A phenylalanine on a helix, flanked by valine, arginine and leucine, sits at the centre of this site on a transcriptional regulator from Corynebacterium. The sequence shown may be just one domain of the protein.

Target: MSRNHTREKFRKVRIDPGVIDQACTNLGLGDDKLGAKLRRSQTTIRQWRKGDTVPTASDLVRLQFLTGRPYSTMLICEDGGDDTDQVA

Starting nanobody: QVQLVESGGGLVQAGGSLRLSCTASGRTFSIEFIAWFRQAPGKEREFLATVEWDSGKAYYMDSVKGRFTISRDKGKNTVYLQMDSLKPEDTAVYYCTALVLYRGPGIYWGQGTQVTVSS

In silico complex, binder last:
Amino acid sequence: MSRNHTREKFRKVRIDPGVIDQACTNLGLGDDKLGAKLRRSQTTIRQWRKGDTVPTASDLVRLQFLTGRPYSTMLICEDGGDDTDQVA
Amino acid sequence: QVQLVESGGGLVQAGGSLRLSCTASGRTFSIEFIAWFRQAPGKEREFLATVEWDSGKAYYMDSVKGRFTISRDKGKNTVYLQMDSLKPEDTAVYYCTALVLYRGPGIYWGQGTQVTVSS
């Protein structure tokens, strides 16, 4: 009888890239100019989209303002095999 | 700390115009952007337009571009939304929001003002 599971030990968090898409759409800007409005480089915006880095709390406030998205919808949890993505 | 007060809502016939105002007041703060959103009954809140405070540069959703004009008066800490060629579909509660810097960025919302466009 099995007594263990292979659940991942940690969760990775990233921004939903749709948030960045919405901000770009609302302002009519590409990543470089959106970055300028957020006081971030185009490279930072690209890294957010790829999940390489996560926006800071202050970045999320600004993105929330530009999109109107509820905070609960802006971040995605990425796990390696266990399903812990049950957020509503 | 920051209060936003909207005014200028009301009843207007289709094809008409209204001008909404939003005045920011409170303790010392630095405004980065002010935006207008609206919410019709049973629908999600919709971003309409924003103005960057320092530059006065305005940005619009396609759905209102050409009909709505956002502007600001820095001396009065006031933002305006001029709404022309109004349609019944524009009927909603209109909210002013501000992105301000006070020990970090924060978002403030007005109480909303009703706009009703009759056919």

Numbering runs sequentially along each chain, without an antibody scheme. All structures and outcomes here are computed predictions, not measurements.

That phenylalanine is the target's F65, and the nanobody initially surrounds it with F33 and A35 from CDR1 and L99 and I107 from CDR3. The binder's P105 rests on target S58, V61 and R62, while its E32 and E52 form salt bridges with basic side chains nearby. Binder Y59, F47 and M61 cover the target's N26–L27 patch.

## Variant 1: three aromatic substitutions

F33→Y, Y59→F and L99→F together come out behind the starting design in the prediction. Y33 adds a contact with target L66, and F99 adds V61. In CDR2, F59 picks up target N26 but has no hydroxyl to hydrogen-bond with K37. The pose shifts, and framework residues F47 and M61 leave target N26. No single mutation can be blamed.

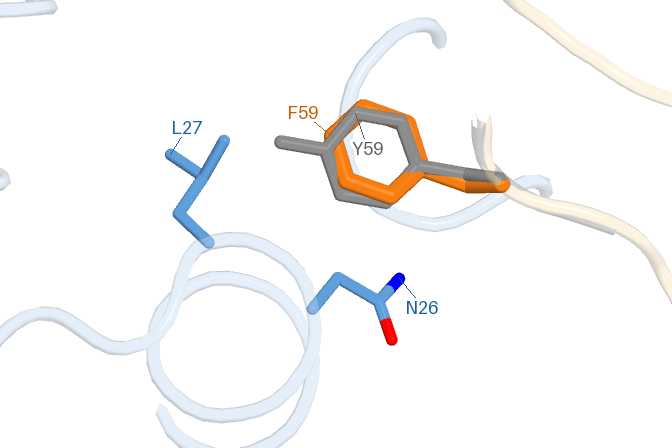
Y59→F beside target N26 and L27, with the old binder laid onto the new pose; the old side chain is gray, the new one orange and the target blue. Here and below, any dashes link polar atoms that lie close in one sampled model; only those that persist from model to model count as bonds in the text.

## Variant 2: positions 35, 99 and 105

With A35→R, L99→I and P105→Y, the design comes out far behind in the prediction. The original residues all lie against the target's S58–F65 stretch; the variant finds no reliable placement. A long, charged arginine beside F65 is a plausible problem, though it is not isolated here.

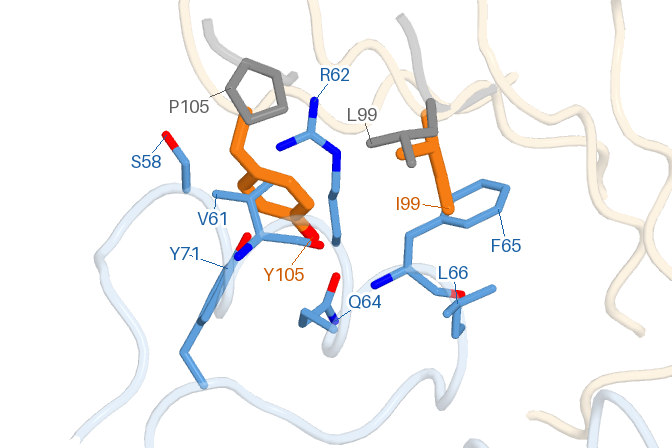
P105→Y and L99→I laid onto the earlier pose, near target V61, R62 and F65.

## Variant 3: position 99

L99→F alone comes out behind in the prediction. The ring keeps leucine's contacts with target R62 and F65 and adds V61, but the nanobody shifts. Its F47 leaves target N26, and its Y59 loses the hydrogen bond to K37. The extra bulk seems to be accommodated at the expense of the fit elsewhere.

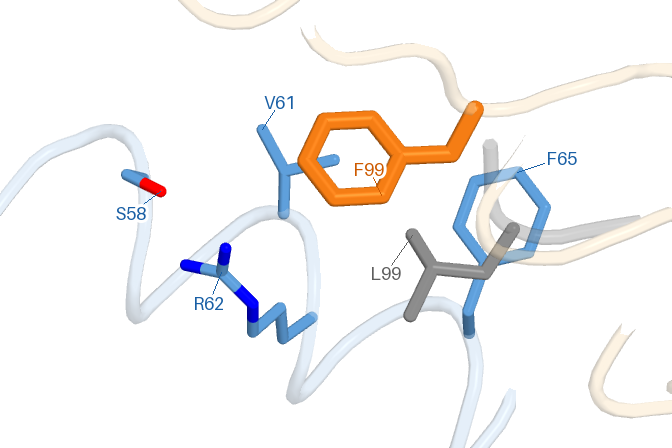
L99→F among target S58, V61, R62 and F65.

## Variant 4: position 35

A35→L puts the design far behind in the prediction. Alanine's methyl group lies directly against target F65, and with leucine there is no dependable pose. Leucine normally suits an aromatic neighbour, so the likely trouble is lack of room.

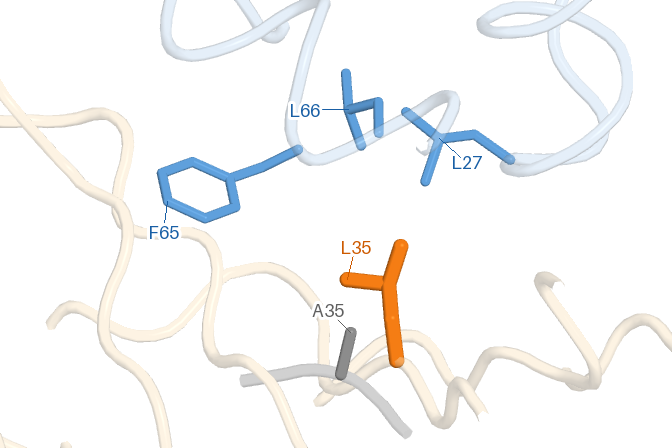
A35→L near target L27, F65 and L66.

## Variant 5: position 106

The CDR3 mutation G106→Y also comes out far behind in the prediction. Glycine only grazes target V61, and tyrosine makes no lasting contact. The contacts don't explain so large a drop; perhaps the loop needs glycine's backbone freedom.

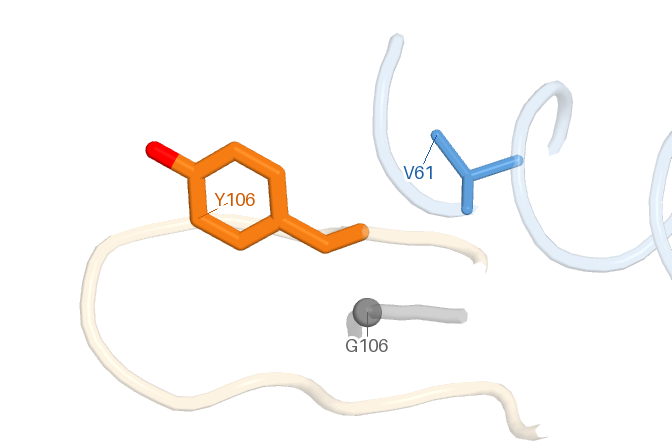
G106→Y beside target V61.

## Variant 6: positions 32, 59 and 97

Combining E32→L, Y59→F and T97→S leaves the design far behind in the prediction. Leucine trades glutamate's salt bridges with target R39 and R62 for packing against K37. F59 contacts target N26 in place of L27 and K37, while S97 settles against F65 in a shifted pose. Removing an acid from this basic region may be costly, but all three changes could contribute.

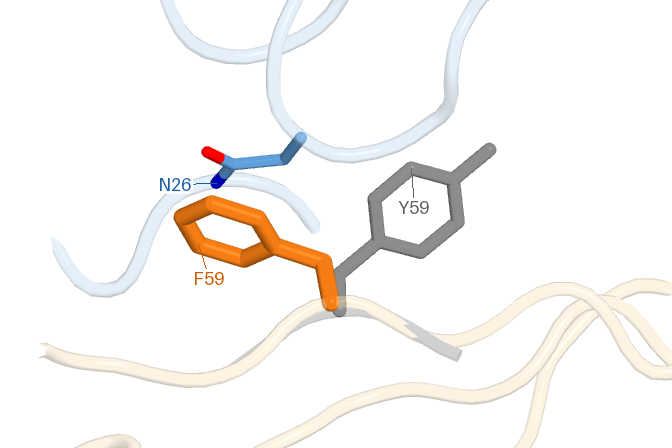
Y59→F beside target N26, with the old binder laid onto the new pose.

## Variant 7: positions 98, 99 and 106

A98→K, L99→F and G106→A, all in CDR3, come out far behind in the prediction. A98 and G106 only brush target F65 and V61, respectively, yet the variant cannot be placed with confidence. L99→F alone was less damaging, so the lysine, the loss of glycine or both probably add to the cost.

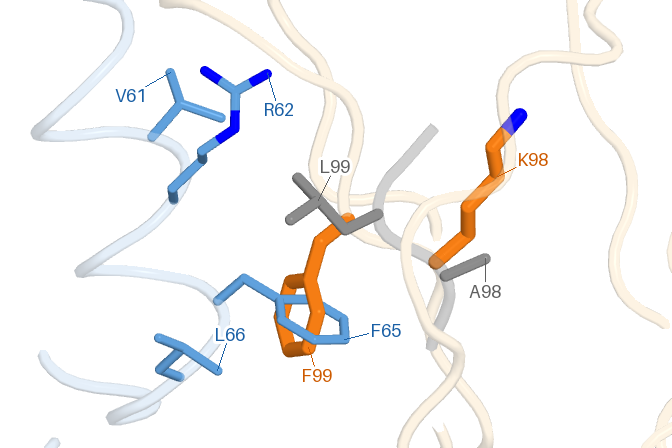
L99→F and A98→K laid onto the earlier pose, near target V61, R62, F65 and L66.

## Variant 8: position 105

P105→G lands far behind in the prediction. Proline lies across target S58, V61 and R62, whereas glycine holds no stable contact. The pose moves, and the binder's E32 loses its salt bridge with target R62. Having no side chain here probably leaves the loop looser and unsupported.

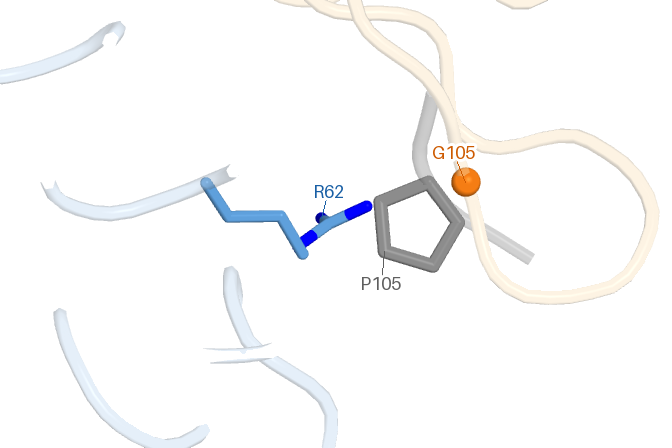
P105→G beside target R62, with the old binder laid onto the new pose.

## Variant 9: positions 33, 35 and 97

The prediction puts F33→M, A35→V and T97→F far behind. All three positions originally touch target F65, T97 only lightly, and no credible pose emerges afterwards. Enlarging two of them may crowd the ring, consistent with the result for leucine at 35.

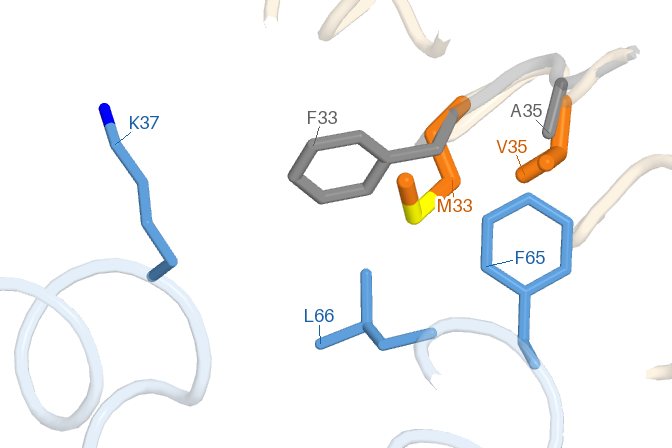
F33→M and A35→V laid onto the earlier pose, near target K37, F65 and L66.

## Variant 10: positions 35, 98 and 107

A35→Y, A98→L and I107→W likewise come out far behind in the prediction. I107 had fitted against target V61, Q64 and F65, with both alanines also bordering F65. Every replacement is larger, and the complex has no well-defined arrangement, again suggesting crowding.

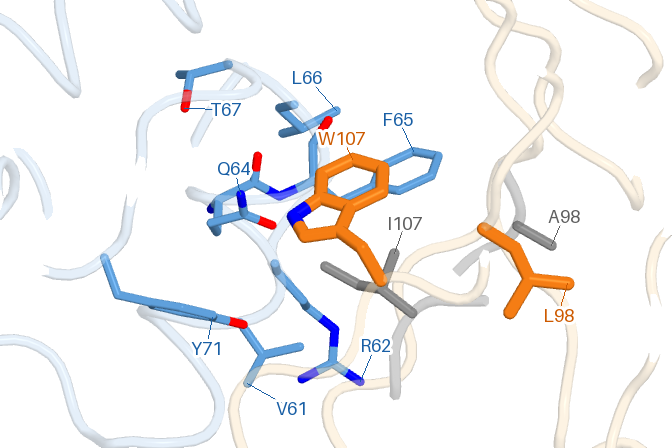
I107→W and A98→L laid onto the earlier pose, near target V61, Q64 and F65.

## Variant 11: positions 30, 34 and 101

S30→D, I34→M and L101→N come out ahead in the prediction, and all three are carried forward in the best design so far. The contacts are unchanged and don't explain the gain. In CDR1, residue 30 stays clear of the target and 34 skims F65; in CDR3, 101 skims R62. A more acidic, polar rim may suit the target's arginines, but no mutation can be credited separately.

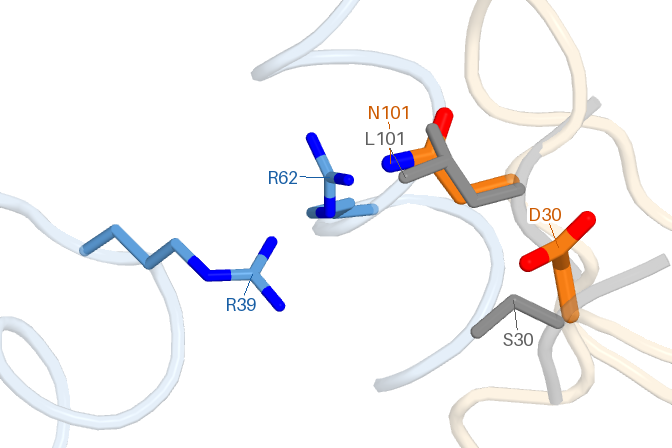
L101→N and S30→D with target R39 and R62.

## Variant 12: positions 35, 59 and 101

Against this new baseline, A35→M, Y59→F and N101→T come out far behind in the prediction. No trustworthy pose remains in which to read contacts. Methionine replacing the small side chain against target F65 is the likeliest cause, since enlarging residue 35 alone gave a similar result.

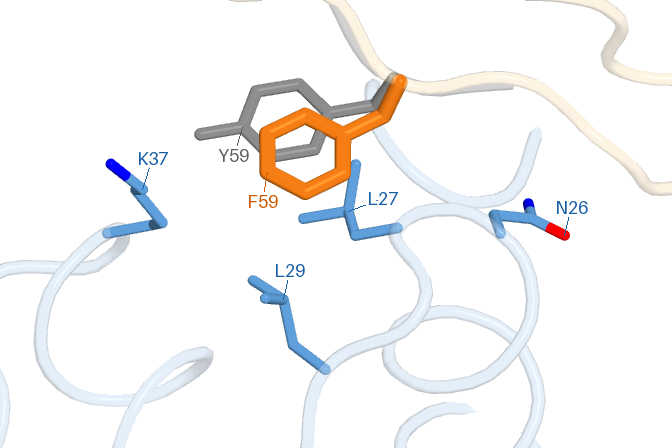
Y59→F laid onto the earlier pose, near target N26, L27, L29 and K37.

## Variant 13: position 59

Y59→S comes out behind in the prediction. Serine still packs against target L27 and now hydrogen-bonds to its backbone, but no longer reaches K37. The new bond apparently fails to make up for tyrosine's reach and broad surface.

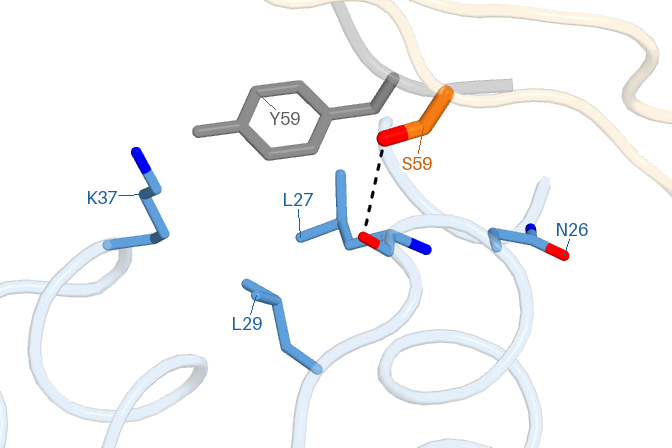
Y59→S near target N26, L27, L29 and K37.

## Variant 14: positions 59, 99 and 105

Y59→I, L99→Y and P105→Y also finish behind in the prediction. I59 contacts target N26, L27 and L66 but not K37. Y99 adds V61, as phenylalanine did, while Y105 gives up proline's seat and merely grazes R39 and R62. The pose shifts and the binder's F47 and M61 leave target N26, echoing the displacement seen earlier with a ring at 99.

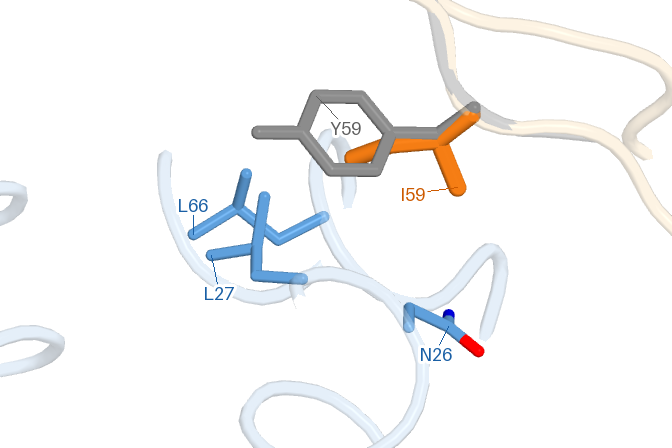
Y59→I beside target N26, L27 and L66, with the old binder laid onto the new pose.

## Variant 15: position 33

F33→D comes out far ahead in the prediction and joins the best design so far. Aspartate still packs against target F65 and adds a salt bridge with K37, so this position seems better served by a charge partner for the lysine than by a ring. The binder's Y59 now packs against K37 instead of hydrogen-bonding to it, suggesting that bond is dispensable. In the framework, F47 gains target L27, and M61 forms a backbone-to-backbone hydrogen bond with N26.

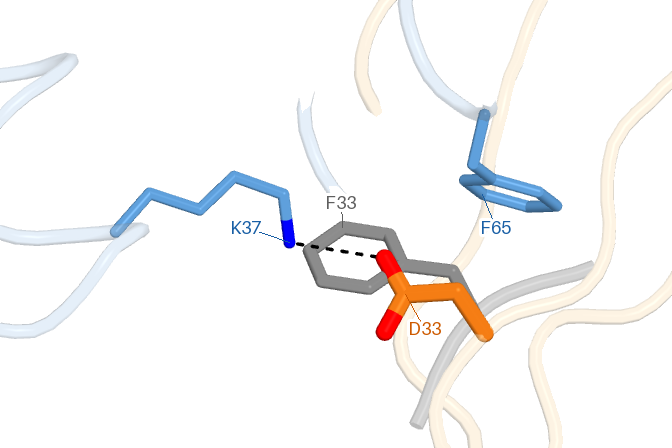
F33→D with target K37 and F65.

## Variant 16: position 105

P105→N comes out about level in the prediction, and proline is retained. Asparagine keeps the contact with target V61 while losing S58 and R62. Set beside the glycine result, this suggests that a compact side chain reaching V61 matters more than proline's ring itself.

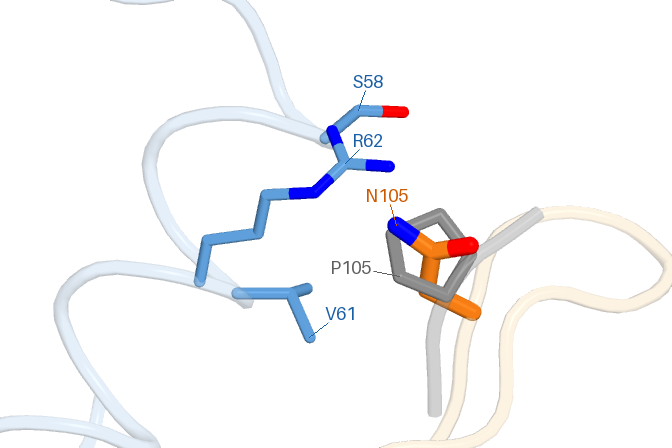
P105→N beside target S58, V61 and R62.

## What this target wants

The best design overall is variant 15, carrying S30→D, F33→D, I34→M and L101→N. It comes out far ahead of the start in the prediction, with a confidently modelled interface.

Final nanobody: QVQLVESGGGLVQAGGSLRLSCTASGRTFDIEDMAWFRQAPGKEREFLATVEWDSGKAYYMDSVKGRFTISRDKGKNTVYLQMDSLKPEDTAVYYCTALVNYRGPGIYWGQGTQVTVSS

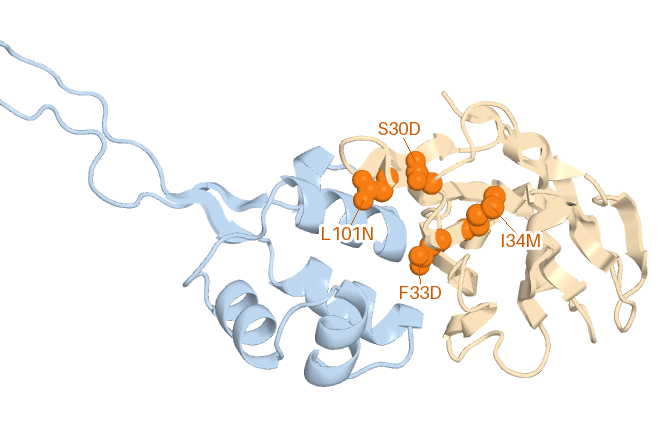
The final complex, with the target pale blue, the binder pale orange and side chains that differ from the start as orange spheres.

The predictions favor a snug, nonpolar fit around target F65 and V61, supplied by the binder's A35, L99 and I107, with a compact proline or asparagine at 105. Beside that core they favor acids: binder D33 and E52 pair with target K37, and E32 with R62. Binder Y59 spans target L27, L29 and K37, while the framework completes the surface, F47 and M61 at target N26 and F37 at T67 and G68.

They disfavor enlarging binder residue 35, putting a ring at 99 or 106, and shrinking 59 to serine or 105 to glycine. For predicted binding, matching the charge beside F65 does more than adding bulk around it.